Client: This site on a STAS domain-containing protein mixes an exposed strand edge, greasy helical patches and charged side chains. How can a minibinder satisfy the polar groups while covering the grease?

The target: MSRPPTGHETVVRLRGELDALSAASIEPRLRPLAADRSRDLVLDLTAVTFCDSSGVALFERLNEQRMASTTLVLRGLGRQPRRVICLMGLDRVLTCESEIPVGRPAARH

The starting binder: EVVVIIRVREEWEGGREIITYEFRKRKISEEEKERLIERALLYQLRLFRRFGLSEERERELLELLYEFYRRIRRA

Structure prediction before any mutation:
């Protein structure tokens, strides 16, 4: 089963701390965007200075709405939020596009 | 601290929609701080049950929550 090609994406940029309170505050605004499976959804987290399990659980709930045929992309995750994703067992469920590890090692000489 | 969401909407040609939300803090009473911390702990317990995490994973997640706790108390 195929979906129509998306010609559009929605980029949501978050700034500040993503914790239990801010995650709860933002979820009603993000839920309709995640439910719109005709568009790709990117969460740009580059300016997020703190993210805990509440934030990662929000990402999982939004991702769940989009099913496998629609992409939710997390952009700009730092090391700490990536560790939280791994600890929650979601590293193979959530799509993280921050910096692309180059295929070449940086080891020289 | 109480978070106030400020939505900033930018539209970009070519079908890309860019929406910015900034989480702003304001001062809160010590009682509100304690309620915020308690709510965070209760939410964490629900997450542990939902995801069936091992004790080791729970401990590390709690360490991150304690960092959040320290930040709230400093505010």
């Amino acid at each position: 089963m195929s979906r129509p090609p998306t010609g559009h994406e929605t980029v949501v940029r978050l700034r500040g701390e993503l914790d239990a309170l801010s995650a709860a505050s933002i979820e009603p605004r993000l839920r309709p965007l995640a439910a719109d499976r005709s568009r790709d959804l990117v969460l740009d987290l580059t300016a997020v200075t703190f993210c805990d399990s509440s934030g990662v659980a929000l990402f999982e709930r939004l991702n769940e709405q989009r099913m496998a045929s629609t992409t939710l992309v997390l952009r700009g995750l730092g090391r700490q939020p990536r560790r939280v994703i791994c600890l929650m067992g979601l590293d193979r469920v959530l799509t993280c596009e921050s910096e692309i590890p180059v295929g070449r090692p940086a080891a020289r000489h | 601290e109480v978070v106030v969401i400020i939505r900033v909407r930018e539209e970009w040609e070519g079908g890309r929609e860019i929406i910015t939300y900034e989480f702003r803090k304001r001062k809160i009473s010590e009682e509100e701080k304690e309620r915020l911390i308690e709510r965070a702990l209760l939410y964490q317990l629900r997450l542990f049950r939902r995801f069936g995490l091992s004790e080791e994973r729970e401990r590390e997640l709690l360490e991150l929550l304690y960092e959040f706790y320290r930040r709230i108390r400093r505010a």

Consultant: Every structure and outcome here is computed rather than measured. Initially, a binder strand pairs with the target's Glu9 to Arg15, while two binder helices lie against the surface around target Ser53 and Leu87.

Client: The opening step changes binder arginine 39 to valine, arginine 50 to lysine and phenylalanine 51 to tyrosine. On the target, Arg39 grazes Leu21, Arg50 pairs with Glu60 and Glu64, and Phe51 contacts Met88 and Leu90. Is the binder less effective?

Consultant: No, it is predicted to be more effective, and becomes the baseline. Val39 and Lys50 make no lasting contact. Tyr51 keeps the greasy contacts and hydrogen-bonds to target Glu60, which may help, though no replacement is isolated.

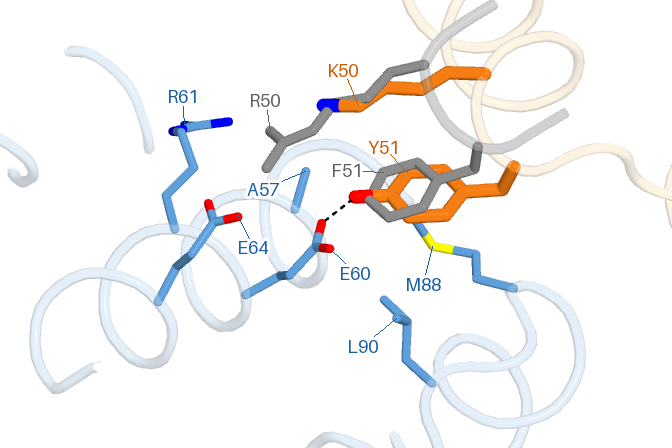
Phenylalanine 51 to tyrosine and arginine 50 to lysine near target Glu60, Glu64 and Met88, with old side chains gray, new ones orange and target residues blue. Only one of the repeated predictions is pictured each time, with dashes for its possible hydrogen bonds; a bond that most other predictions lack is treated as absent in the text.

Client: Next come glutamate 17 to tyrosine, isoleucine 18 to valine, phenylalanine 23 to arginine and leucine 64 to asparagine. Glu17 and Ile18 line the target strand, Phe23 covers target Leu14, Leu18 and Ile26, and Leu64 meets target Gln80. Would you anticipate weaker binding?

Consultant: Yes, weaker binding is predicted. Tyr17 and Val18 change little, and Asn64 only brushes target Phe50. Arg23 forms salt bridges with target Glu17 and Asp19 but abandons the hydrophobic patch, plausibly a poor trade.

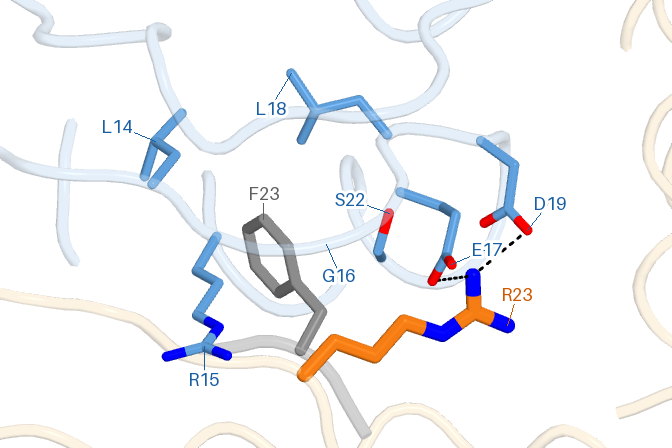
Phenylalanine 23 to arginine beside target Leu14, Glu17, Leu18 and Asp19.

Client: Binder Tyr21 rests on target Val12, Leu14, Ile26 and Arg29. Following tyrosine 21 to histidine, how does binding compare?

Consultant: It is modelled as worse. His21 keeps the backbone pairing but loses target Val12. The smaller, more polar ring probably covers this patch less well.

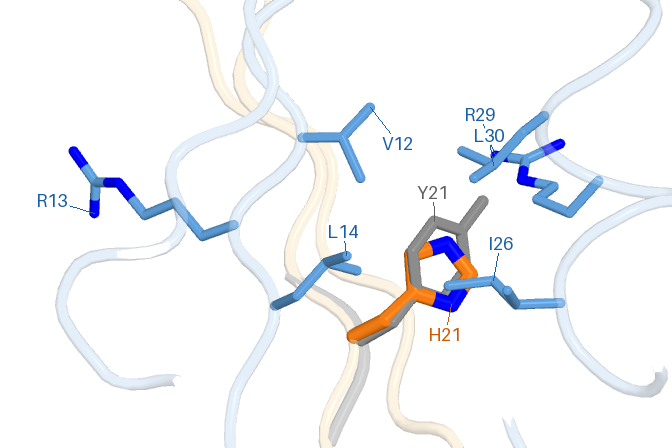
Tyrosine 21 to histidine among target Val12, Leu14, Ile26 and Arg29.

Client: Choose a label for tyrosine 43 to lysine, where the binder's ring leans on target Ser54: beneficial, detrimental or neutral.

Consultant: Beneficial, by prediction, so it joins the baseline. Lys43 merely grazes target Ala20, and the contacts don't explain the gain.

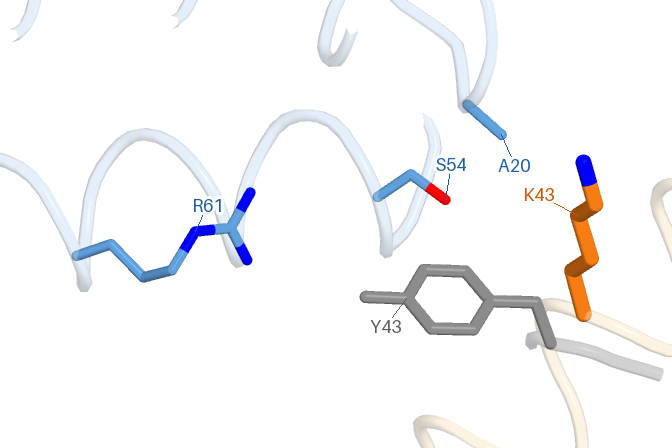
Tyrosine 43 to lysine near target Ala20, Ser54 and Arg61.

Client: Consider valine 8 to lysine, isoleucine 19 to glutamate, phenylalanine 23 to valine and tyrosine 51 to isoleucine. Val8 has no stable contact, Ile19 pairs with the target strand, and Phe23 and Tyr51 cover the patches at target Leu18 and Met88. Does affinity go up or down?

Consultant: Predicted affinity falls sharply, and no reliable bound arrangement emerges. Removing both rings may be responsible, but the other replacements could contribute.

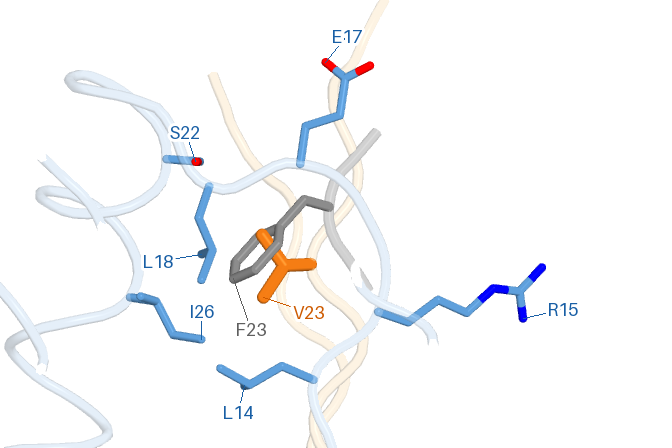
Phenylalanine 23 to valine near target Leu14, Leu18 and Ile26.

Client: Binder Arg73, on the second helix, has no regular target partner. Does arginine 73 to alanine make the binder less effective?

Consultant: No, it is expected to be about equally effective, and the baseline keeps arginine. Ala73 also stays clear of the target, which probably explains the indifference.

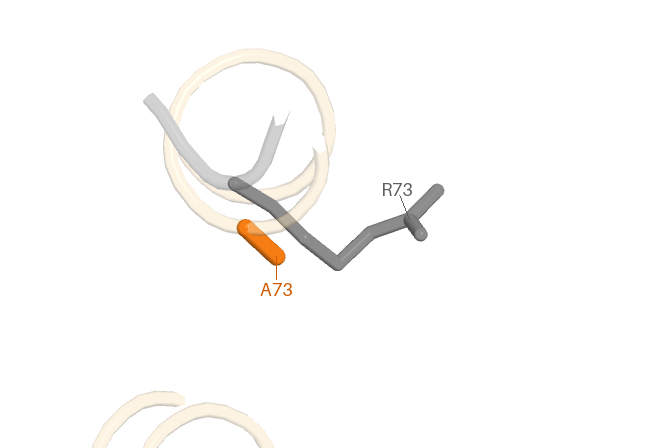
Arginine 73 to alanine, with no target residue close enough to draw.

Client: Now take arginine 16 to methionine, isoleucine 18 to valine, leucine 53 to phenylalanine and leucine 61 to tyrosine. In order, they touch target Glu9 through a salt bridge, Arg13, Met88, and Val84 with Leu87. Should we expect weaker binding?

Consultant: Yes, far weaker in the prediction, with no trustworthy placement. The larger rings might crowd the target helix, and the salt bridge is forfeited, but these effects can't be separated.

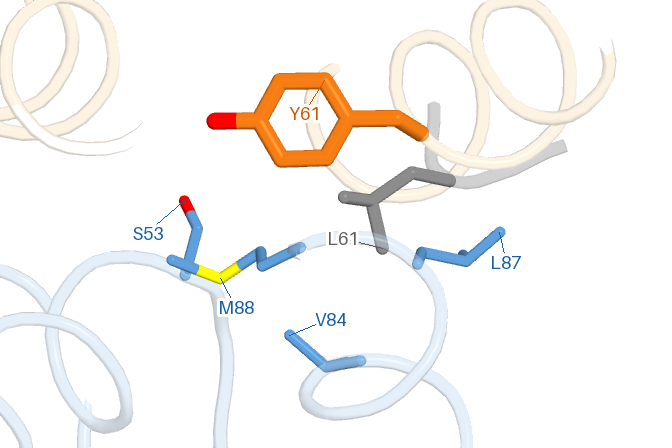
Leucine 61 to tyrosine near target Val84, Leu87 and Met88.

Client: Binder Glu17 bonds to the target backbone at Glu9 and Val11 and pairs with target Arg39; binder Phe68 touches target Phe50 and Gln80. After glutamate 17 to proline and phenylalanine 68 to arginine, how does binding compare?

Consultant: It is computed to be better, and both are kept. Pro17, lacking an amide hydrogen, gives up those bonds. Arg68 still contacts target Phe50 and adds salt bridges to target Glu17 and Asp19. Matching that acidic loop may outweigh the loss, though neither replacement appears alone.

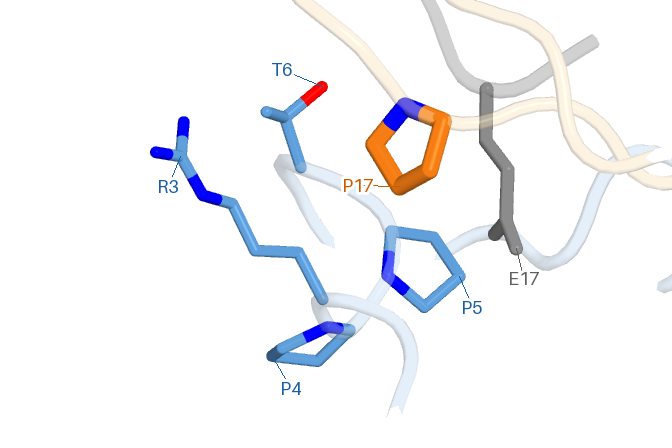
Glutamate 17 to proline near target Pro4, Pro5 and Thr6, with the old binder overlaid on the new pose.

Client: Which label fits glutamate 13 to isoleucine, glycine 15 to aspartate, glutamate 22 to aspartate and leucine 64 to arginine? Glu13 skims target Arg13, Gly15 is free, Glu22 lies on target Arg15, and Leu64 now meets target Phe50 and Asp52.

Consultant: Strongly detrimental, as modelled. The binder shifts, and its Gln44 loses hydrogen bonds to target Ser53 and Ser54. Ile13 and Asp15 are unengaged, and Asp22 keeps its contact. Arg64 approaches target Arg83, making charge repulsion a suspect.

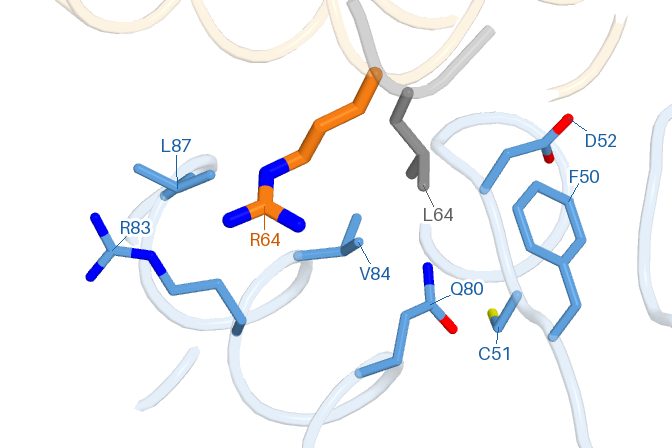
Leucine 64 to arginine near target Phe50, Asp52 and Arg83.

Client: Binder Gln44 hydrogen-bonds to target Ser53 and Ser54. Which way does glutamine 44 to phenylalanine push affinity?

Consultant: Steeply down, the prediction says. The binder moves, and Phe44 hardly reaches target Ser53 and Met88. A ring cannot replace the amide's hydrogen bonds, which likely help position this helix.

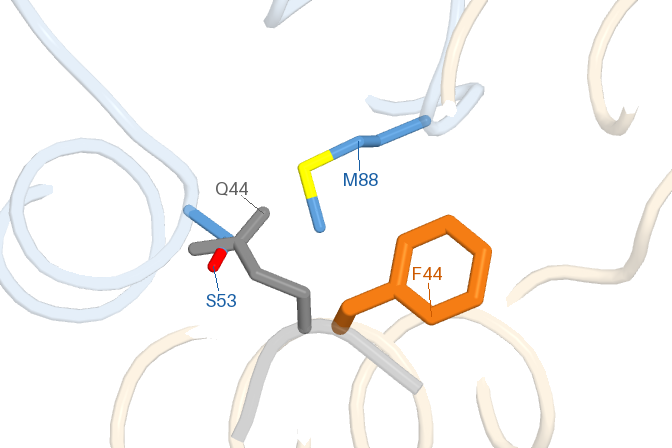
Glutamine 44 to phenylalanine near target Ser53 and Met88, with the old binder overlaid on the new pose.

Client: Do phenylalanine 23 to leucine and leucine 61 to alanine make the binder less effective? Phe23 spans target Leu14, Gly16, Leu18, Ser22 and Ile26; Leu61 sits against target Val84 and Leu87.

Consultant: Yes, it is expected to be less effective. Leu23 loses target Leu14 and Gly16, while Ala61 retains only a slight touch on target Leu87. Both bury less hydrophobic surface, so either could account for it.

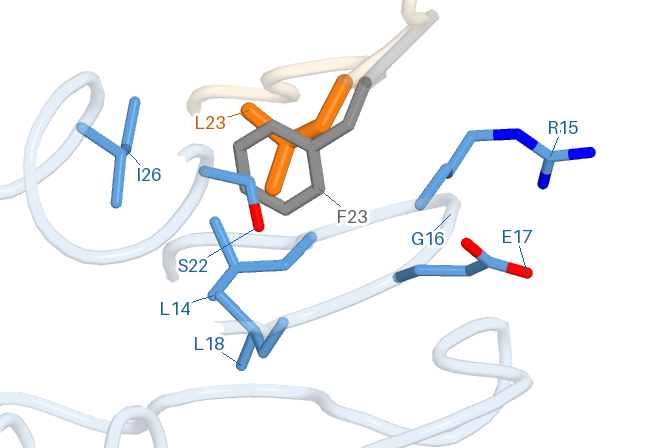
Phenylalanine 23 to leucine beside target Leu14, Gly16, Leu18 and Ile26.

Client: With binder Leu64 against target Phe50 and Asp52, would you anticipate weaker binding from leucine 64 to methionine?

Consultant: No, better binding is predicted, and this becomes the baseline. Met64 settles against target Arg83 and Val84, while binder Gln44 regains contact with target Asp52 and the Ser53 backbone. A flexible, uncharged, greasy chain seems to suit this spot, consistent with the setbacks involving asparagine and arginine.

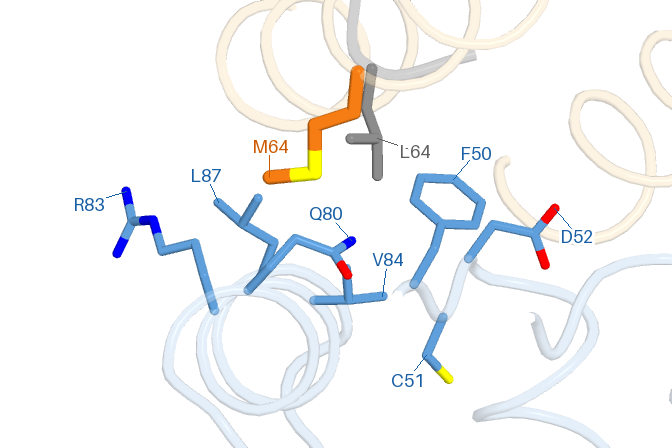
Leucine 64 to methionine among target Phe50, Asp52, Arg83 and Val84.

Client: Another step combines glycine 15 to aspartate, alanine 40 to methionine, leucine 53 to valine and arginine 57 to aspartate. Gly15 is free, Ala40 grazes target Ala20, Leu53 contacts target Met88, and Arg57 bonds to the target backbone at Cys86 and Leu87. How does it compare?

Consultant: Modelled binding improves, and all four carry forward. Asp15 and Val53 make only glancing contacts, and Asp57 touches target Leu87 without the hydrogen bonds. Met40 spreads across target Asp19, Ala20 and Leu21, and binder Pro17 gains a backbone bond to target Val11. The added coverage is a plausible cause, but isn't isolated.

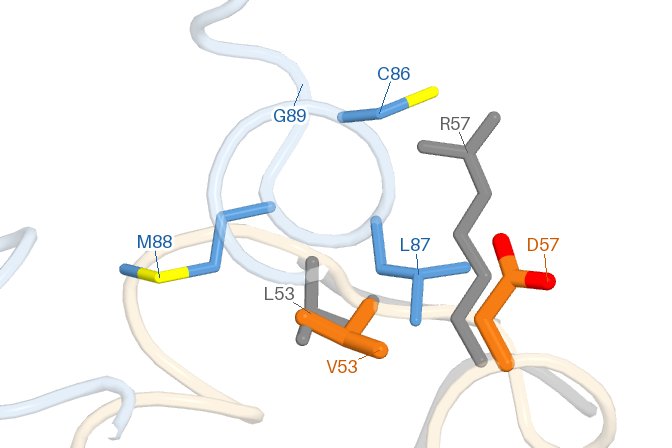
Arginine 57 to aspartate and leucine 53 to valine near target Cys86, Leu87 and Met88.

Client: On this baseline, binder Gln44 hydrogen-bonds to target Asp52, Ser53 and Ser54. How would you label glutamine 44 to phenylalanine here?

Consultant: Severely detrimental in the prediction. Phe44 lies against target Ser53 but makes none of those bonds. The same result on different baselines suggests this site needs a polar partner.

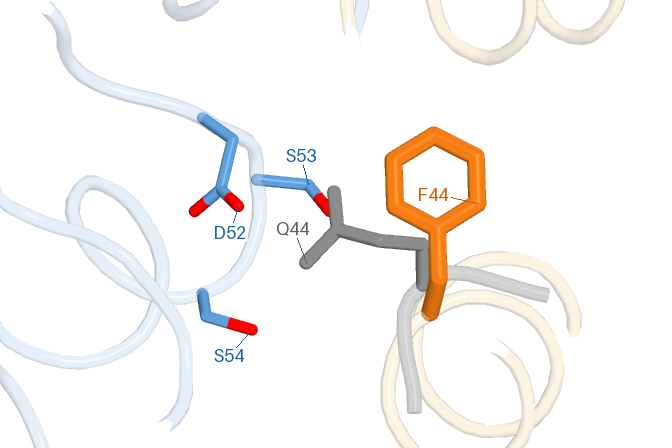
Glutamine 44 to phenylalanine beside target Asp52, Ser53 and Ser54.

Client: Binder Leu61 nestles against target Val84 and Leu87. Does leucine 61 to serine raise or lower affinity?

Consultant: It lowers computed affinity greatly. Ser61 scarcely meets target Leu87, and binder Glu60 loses packing on target Arg83 and Leu87. Taken with the alanine and tyrosine variants, this suggests a need for a medium-sized hydrophobic side chain.

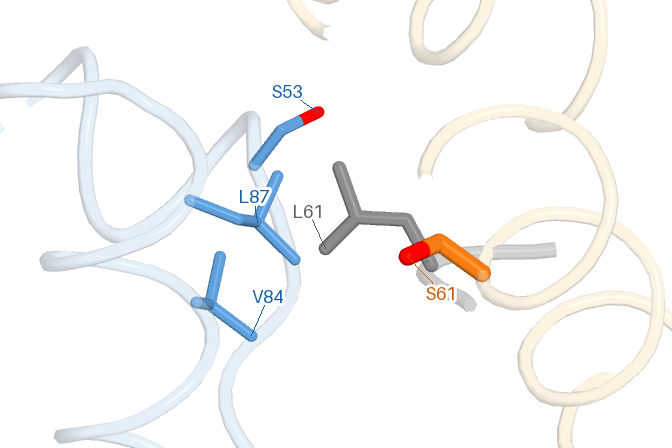
Leucine 61 to serine near target Val84 and Leu87.

Client: Take glutamate 13 to isoleucine, proline 17 to leucine, isoleucine 18 to arginine and lysine 25 to leucine. On the target, Glu13 skims Arg13, Pro17 bonds to Val11, Ile18 covers Val11 and Arg13, and Lys25 pairs with Asp19. Is the binder less effective?

Consultant: Yes, by prediction, and it shifts position. Ile13 is unengaged, Leu17 bonds to target His8 and Glu9, and Arg18 pairs with target Glu9. Leu25 trades its salt bridge for contacts with target Arg15, Leu18 and Ser22. The strand appears to slip along its partner, which may cost more than these contacts repay.

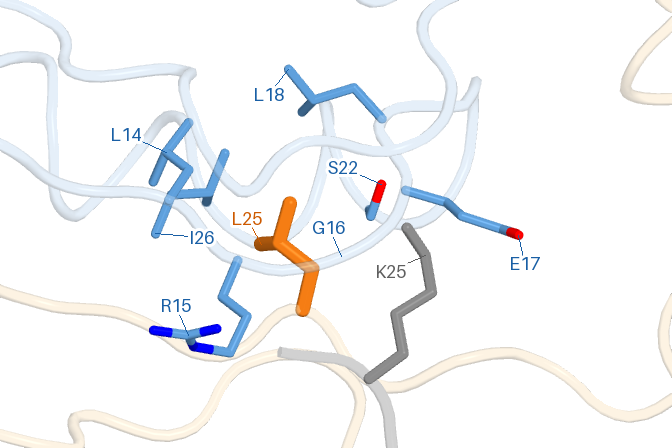
Lysine 25 to leucine near target Arg15, Leu18 and Ser22, with the old binder overlaid on the new pose.

Client: Which design comes out best overall?

Consultant: The baseline from the step that introduced binder Met40. It is predicted to bind far better than the start, with a confidently modelled interface.

Its sequence: EVVVIIRVREEWEGDRPIITYEFRKRKISEEEKERLIEVMLLKQLRLFRKYGVSEEDERELLEMLYERYRRIRRA

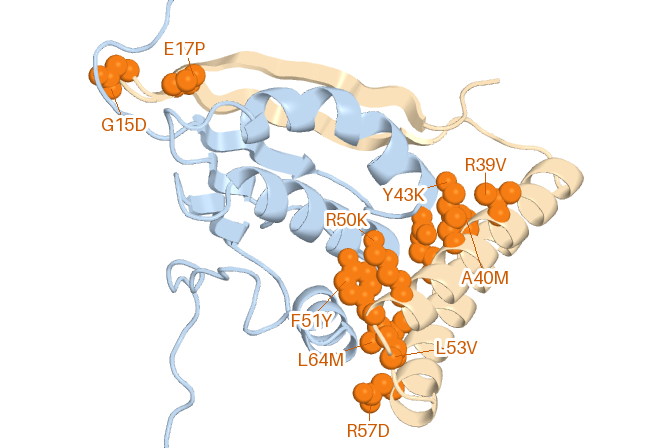
The final complex, with the target pale blue, the binder pale orange and side chains that differ from the start as orange spheres.

Client: So what does this target want?

Consultant: The predictions favor a binder strand paired with target Val11, Arg13 and Arg15, carrying large aromatics, Tyr21 and Phe23, over the patch around target Leu14 and Ile26. On the binder's helices, they favor Gln44 for hydrogen bonds to target Asp52, Ser53 and Ser54, and the aliphatic Leu61 and Met64 against target Val84 and its neighbors.

With less certainty, since they arrive alongside other replacements, they favor binder Tyr51 over target Met88 and Leu90, Met40 over target Ala20 and Leu21, and positive Arg68 beside target Glu17 and Asp19.

They disfavor phenylalanine at binder position 44, histidine at 21 and serine at 61. More tentatively, avoid shrinking or charging binder Phe23, placing positive charge near target Arg83, or disturbing the strand's alignment.